The target is 6,7-dimethyl-8-ribityllumazine synthase from Pseudomonadota.

Target sequence: MYNIAIVTSQFNEPVTHKLTAGAKDFFNQVSEKINVSDYFKVPGAVELPLFCSRLAKTKKYDAILMLGAVIYGETDHYDYVCQQVSYGCQQVALKYDIPVIFGILTCQTAELAFARVGGEKGNKGFSCAKALIETLDELALIE

Starting nanobody, numbered sequentially along the chain: EVQLVESGGGVVQPGGSLRLSCVASRIILSDGWTAWYRQTPGNQRDWLATILASGTLVYADSVKGRFTVSRDNAKNTVYLQMNSLRPEDTALYYCRDEGRQYWGQGTLVTVSS

Modelled complex:
Amino acid sequence: MYNIAIVTSQFNEPVTHKLTAGAKDFFNQVSEKINVSDYFKVPGAVELPLFCSRLAKTKKYDAILMLGAVIYGETDHYDYVCQQVSYGCQQVALKYDIPVIFGILTCQTAELAFARVGGEKGNKGFSCAKALIETLDELALIE
Amino acid sequence: EVQLVESGGGVVQPGGSLRLSCVASRIILSDGWTAWYRQTPGNQRDWLATILASGTLVYADSVKGRFTVSRDNAKNTVYLQMNSLRPEDTALYYCRDEGRQYWGQGTLVTVSS
């Protein structure tokens, strides 16, 4: 049974609310595999790497799911934010040797973001939660 | 300066209805996306519903089927129609321009017999 941390940025909350709901839906479907699922919030996507690094350092969690949304035109720094969070996610995963799943939507419009959270393209939070568990299962085989 | 002004709050009995209004000045609401939130004392604001620039409506599960968002572009106003109100809907209700991150001052809704 796995211990999972879910960290959601509050920026663009209507989108991230649905991302978290999708992740919860998947974890409920596989509840027999989960010992602990702890949910945390941070103000924006740029805060995710540091917060997740602190969580990984505790050694309490087998994996971390980062959830967030960055929409082009809401900041002059769209590309910078996306690069910083993507790189930071990878750095935490490799430093602490646990899966850190990048569940952050980077979209040109709010419409595109909502299409990814239960619309025609399914729910990114659900698929990322699924990827997290599948990654843990595969890593367990390496022993 | 940009202002969002909510109105239409008040006291209503359980099962009743209210319509909240959010009027914007110095920005055009139809150019972005607008959301409704509510807040009870000691808690963070909860997202309820959103209307996108395209007119697409998105709702939180907690209010789906009871609350409806609409927009009147000529009046630069977004509405929240609240039906089948319950005591737990008692809160301060805010509108927000999400892309520009402006908040209104809030309007109080009290649901009580």
């Amino acid at each position: 049974m796995y211990n999972i941390a879910i960290v959601t940025s509050q920026f663009n909350e209507p989108v991230t609310h649905k991302l978290t709901a999708g992740a919860k839906d998947f974890f409920n479907q596989v509840s027999e595999k989960i010992n602990v699922s702890d949910y945390f919030k941070v103000p924006g996507a740029v805060e995710l790497p540091l917060f997740c690094s602190r969580l990984a350092k505790t050694k309490k969690y087998d994996a971390i799911l980062m959830l967030g949304a960055v929409i082009y035109g809401e900041t002059d720094h769209y590309d910078y934010v996306c690069q910083q969070v993507s790189y930071g996610c990878q750095q935490v995963a490799l430093k602490y040797d646990i899966p850190v799943i990048f569940g952050i939507l980077t979209c040109q419009t709010a419409e595109l973001a909502f299409a990814r959270v239960g619309g025609e393209k399914g729910n990114k939070g659900f698929s990322c939660a699924k990827a997290l568990i599948e990654t843990l299962d595969e890593l367990a085989l390496i022993e | 300066e940009v202002q969002l002004v909510e109105s239409g709050g008040g006291v209503v009995q359980p099962g009743g209805s209210l319509r909240l209004s959010c009027v914007a000045s110095r920005i055009i609401l139809s150019d972005g996306w607008t959301a409704w939130y509510r807040q009870t004392p000691g808690n963070q604001r909860d997202w309820l519903a959103t209307i996108l620039a395209s007119g697409t409506l998105v709702y939180a599960d907690s209010v789906k089927g009871r609350f409806t968002v609409s927009r009147d572009n000529a009046k630069n106003t977004v509405y929240l129609q609240m039906n089948s109100l319950r005591p737990e809907d008692t809160a301060l209700y805010y509108c927000r321009d999400e892309g520009r991150q402006y908040w209104g001052q809030g309007t109080l809704v009290t649901v009580s017999s």

All structures and outcomes described here are computational predictions, and none is a measurement of binding.

Round 1 introduces E98M in the nanobody's CDR3, and predicted binding is stronger. Both glutamate and methionine pack against P14, in a target helix. The likely difference is chemical, since a nonpolar side chain suits the proline ring better than a charged one. The mutant becomes the reference.

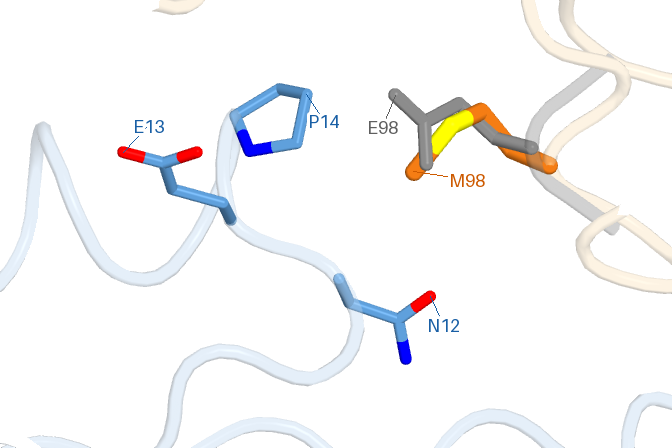
E98M beside target N12, E13 and P14, with the old side chain in gray, the new one in orange and target residues in blue. These views use one predicted model apiece and draw its polar contacts as dashes; a bond that most other predictions lack is treated as absent in the text.

In round 2, the CDR2 mutation S54F ranks far lower than the reference. S54 rests against target E111 and hydrogen-bonds to it through both backbone and side chain. Phenylalanine removes the hydroxyl and adds a bulky ring, which may not fit there. The mutant cannot be placed reliably on the target, so serine stays.

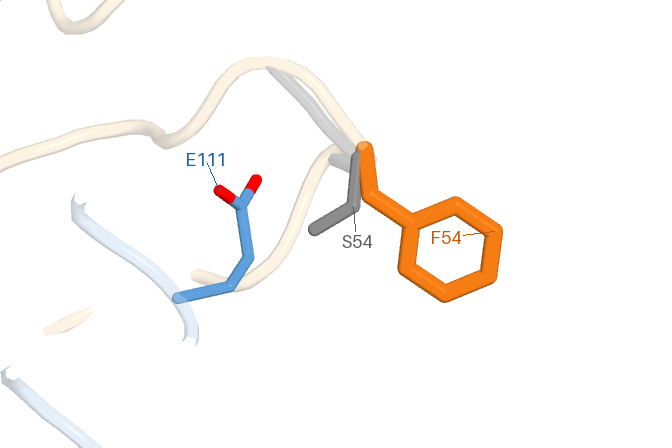
S54F near target E111, with the variant overlaid on the earlier design's pose.

Round 3 tests S54V, and predicted affinity decreases. Valine keeps the backbone hydrogen bond and the packing with target E111 but cannot form the side-chain hydrogen bond. A new contact between binder T50 and target F114 does not compensate, which suggests that a polar group is useful at position 54. The mutation is dropped.

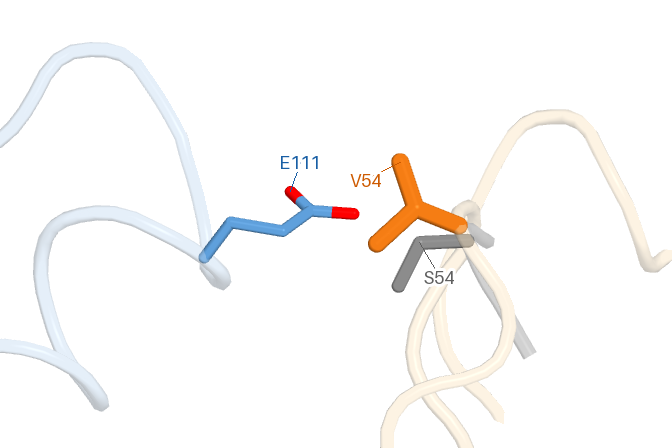
S54V next to target E111.

Q101W, the CDR3 mutation of round 4, is predicted to destabilize the complex substantially. Glutamine packs against F11 in a target loop, whereas tryptophan finds no consistent partner, and binder W33 also loses contact with target V15. The larger ring apparently cannot take over the glutamine's place, and Q101 is retained.

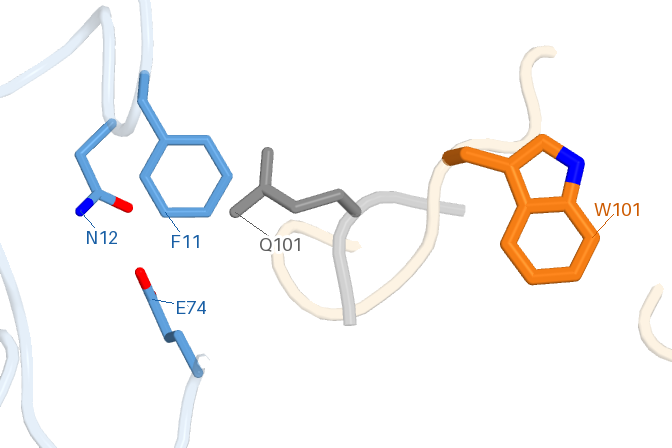
Q101W with target F11, N12 and E74.

Round 5 combines T50N in CDR2 with Q101N, and the pair ranks lower. T50 only grazes target P14, and N50 is similarly distant from P14 and F114. N101 loses the contact with target F11, perhaps because it is shorter than glutamine. Binder Y37 gains a hydrogen bond to target E13, but the reference stands, and the loss cannot be assigned to either mutation alone.

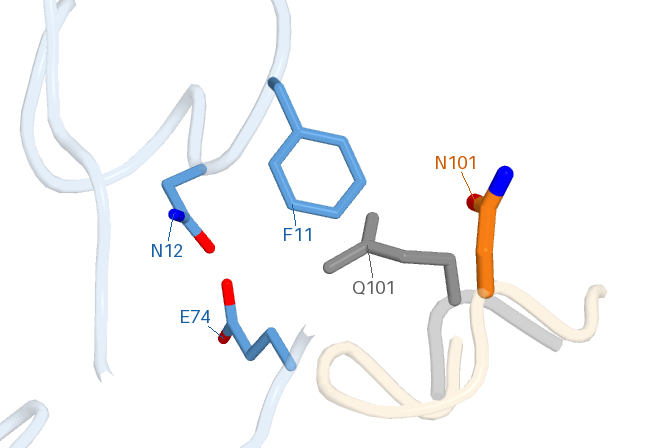
Q101N with target F11, N12 and E74.

Round 6 brings T50I/A53K, both in CDR2, and predicted affinity increases. Isoleucine turns the marginal contact with target P14 into nonpolar packing, while K53 forms a backbone hydrogen bond to target E111, which alanine had scarcely reached. Binder R100 also gains a salt bridge with target D76, although binder W33 and W47 lose contact with target V15 and H17, respectively. Either mutation could contribute, and both enter the reference.

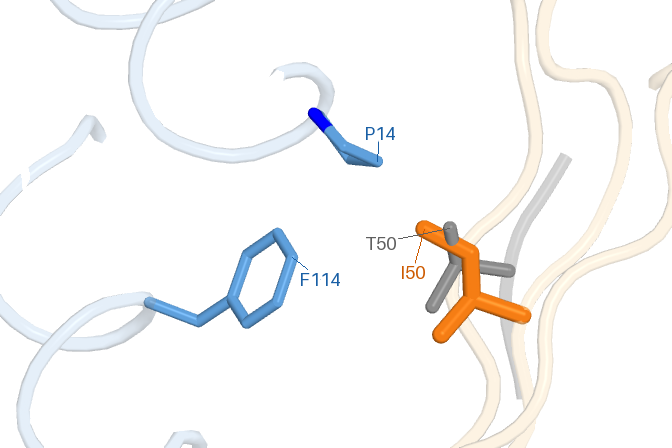
T50I beside target P14 and F114.

With M98N/Q101Y in round 7, predicted binding is much weaker. Y101 keeps the packing against target F11 and adds a hydrogen bond to N12, but N98 only brushes target P14 and E74. Binder W33 loses its packing on target N12 and I71, and the R100 salt bridge disappears, while binder Y37 gains contact with target E13. The lost packing plausibly outweighs the additions, though the two mutations are not separated. Neither is kept.

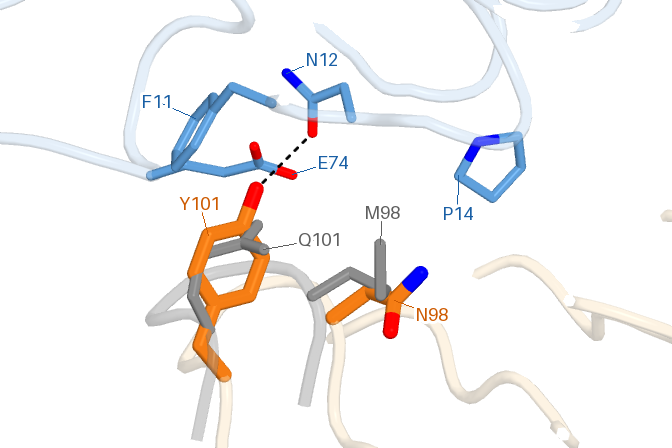
M98N and Q101Y among target F11, N12, P14 and E74.

In round 8, W33H/L52S ranks far below the reference. W33, in CDR1, packs against target N12, P14, I71, A110 and F114 and hydrogen-bonds to E74. L52, in CDR2, lies against target E111 and F114. Both replacements are smaller and more polar, so they probably remove much of the nonpolar surface that seats the nanobody. No reliable binding arrangement emerges, and both original residues remain.

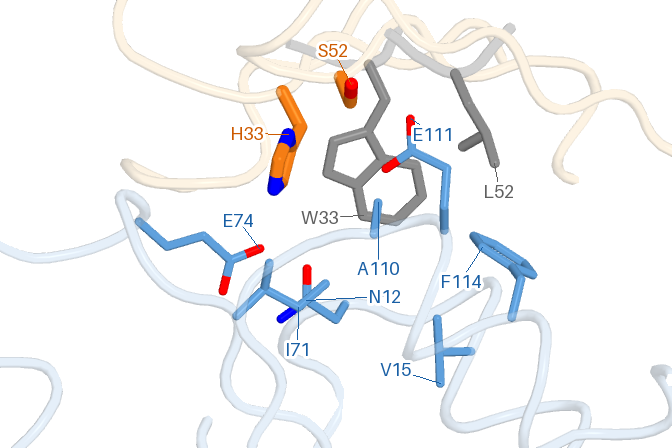
W33H and L52S with target N12, V15, I71, E74, A110, E111 and F114.

Round 9 makes S54D, and predicted affinity is essentially unchanged. Aspartate preserves the backbone hydrogen bond and packing with target E111, but replaces the side-chain hydrogen bond with a close approach of like charges. The binder's R100 salt bridge is also lost. These contacts do not explain the neutral result, although a small polar residue may simply be easier to accommodate here than valine or phenylalanine. The reference keeps serine.

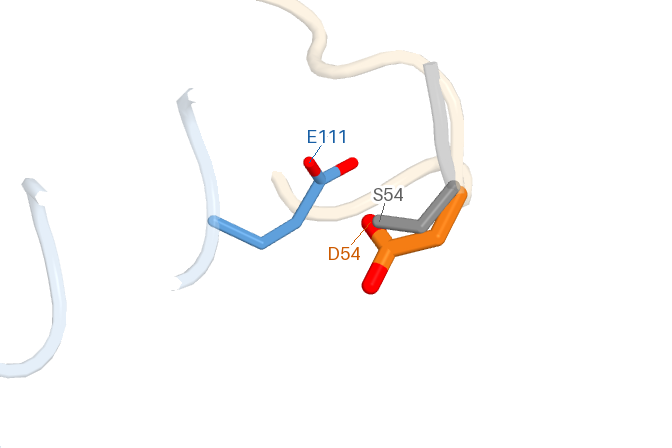
S54D next to target E111.

L52F, in round 10, is predicted to destabilize the complex. Phenylalanine retains leucine's contacts with target E111 and F114 and also reaches A110. However, binder K53 and S54 lose their backbone hydrogen bonds to E111, and S54 no longer packs against it. The ring seems to shift CDR2, at a cost not repaid by new hydrogen bonds from binder T56 to E111 and from binder Y37 to target E13. Leucine stays.

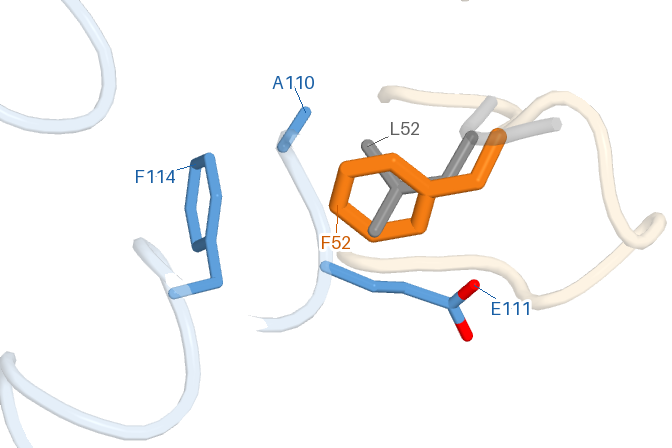
L52F against target A110, E111 and F114.

Round 11 tests M98L, which ranks lower. Leucine still packs on target P14, but binder W33 loses its own contact with that proline, and the K53 backbone hydrogen bond and R100 salt bridge are lost too. Binder Y37 and R96 instead engage target E13, through a hydrogen bond and a salt bridge. Branched leucine may fit less easily than flexible methionine, so nonpolar character alone appears insufficient. M98 is retained.

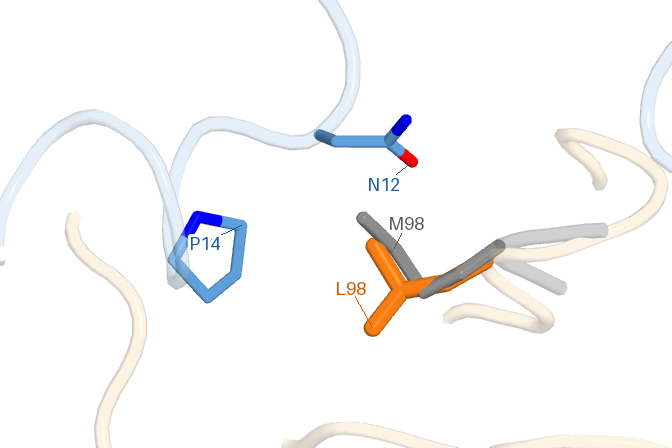
M98L beside target N12 and P14.

Round 12 pairs I50V with G99R in CDR3, and the combination is predicted to stabilize the complex. V50 packs against both P14 and F114 of the target, whereas isoleucine engaged only P14. R99, like glycine, stays at the fringe of target loop residues G73 and E74. Binder W47 gains contact with target E13, and the R100 salt bridge is lost. A better fit at position 50 is a plausible cause, but it is not isolated. Both mutations are carried forward.

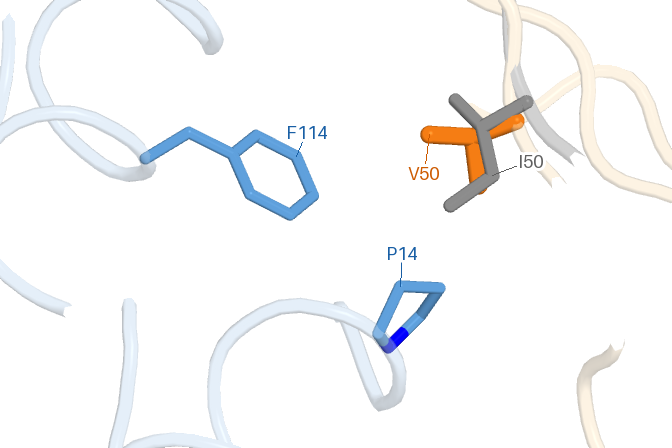
I50V beside target P14 and F114.

For V50F/S54R in round 13, predicted affinity decreases sharply. Large side chains replace both the valine that packs on target P14 and F114 and the serine that hydrogen-bonds to target E111, and the complex can no longer be modelled with confidence. Arginine could in principle pair with glutamate, but crowding at either site may prevent docking. The reference is unchanged.

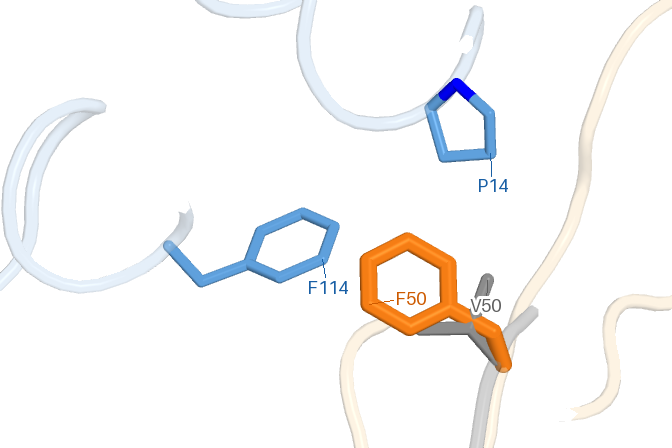
V50F with target P14 and F114.

K53A/R99Y, in round 14, ranks about level with the reference. A53 keeps the hydrogen bond to target E111, as expected for an interaction made by the backbone. Y99 packs on target G73, which arginine only skirts. Unless opposing effects cancel, neither positive charge seems important, and the pair is not adopted.

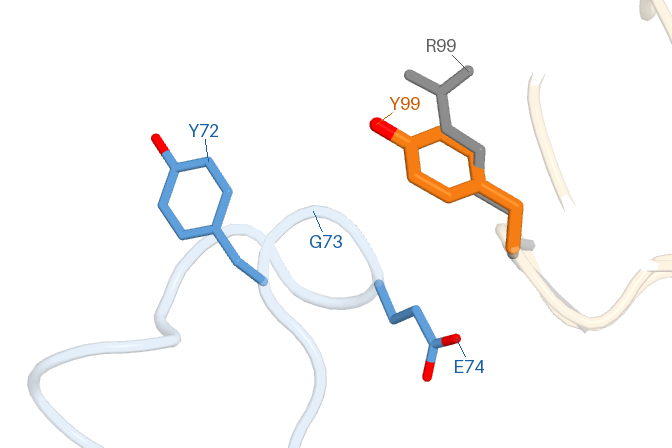
R99Y near target Y72, G73 and E74.

Round 15 introduces M98K, and predicted binding is far weaker. The methionine that packs against target P14 gives way to a similarly flexible but charged side chain, and the nanobody has no dependable placement. Together with the earlier gain on replacing glutamate, this suggests that the site disfavors charge of either sign. Methionine stays.

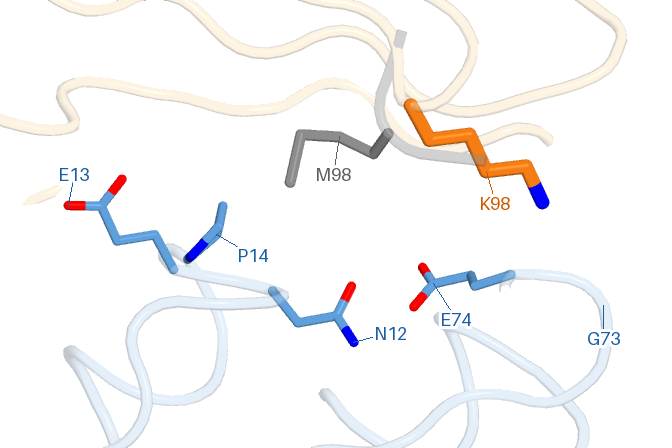
M98K with target N12, E13, P14, G73 and E74.

In round 16, R99S leaves predicted affinity about the same. Serine, like arginine, makes only glancing contact with target G73 and E74. The arginine side chain therefore probably contributes little, though this does not show what glycine would do in this background. R99 remains in the reference.

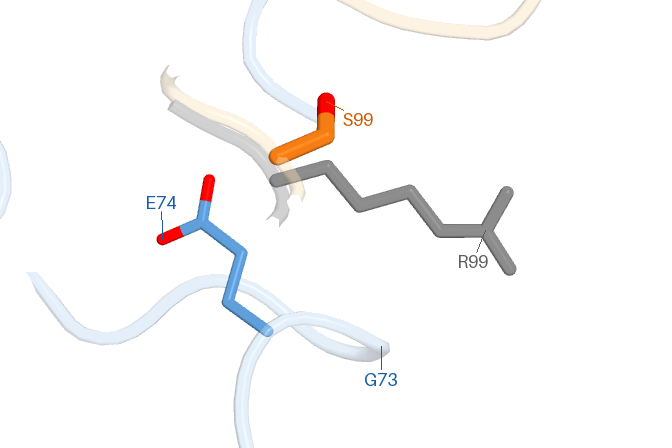
R99S near target G73 and E74.

The best design overall is that of round 12. It carries T50V/A53K/E98M/G99R relative to the starting nanobody, ranks far higher, and has a confidently predicted interface.

Final sequence: EVQLVESGGGVVQPGGSLRLSCVASRIILSDGWTAWYRQTPGNQRDWLAVILKSGTLVYADSVKGRFTVSRDNAKNTVYLQMNSLRPEDTALYYCRDMRRQYWGQGTLVTVSS

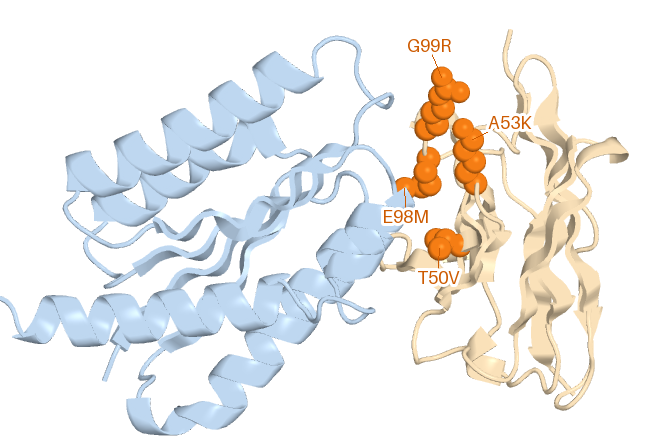
The whole final complex, with the target in pale blue, the binder in pale orange and side chains that differ from the start as orange spheres.

Against this target, the predictions favor closely fitted nonpolar packing around P14 and F114, together with hydrogen bonds to E111. Binder W33 spans the site and hydrogen-bonds to target E74, framework W47 lies along target E13, P14, H17 and K18, and binder V58 adds contact with F114. Around these, the preferred binder residues are a compact nonpolar side chain such as valine at 50, leucine rather than phenylalanine at 52, and flexible, uncharged methionine at 98. Position 54 does best with a small polar residue, serine or aspartate, and glutamine at 101 maintains contact with target F11. Positions 53 and 99 appear tolerant, the former acting through its backbone.

The predictions argue against bulk at 54, charge or a leucine at 98, tryptophan at 101, and making 33 and 52 smaller and more polar together. Added contacts with target E13 or a salt bridge to target D76 are poor guides to predicted affinity, which seems to depend more on preserving the central packing and the hold of CDR2 on E111.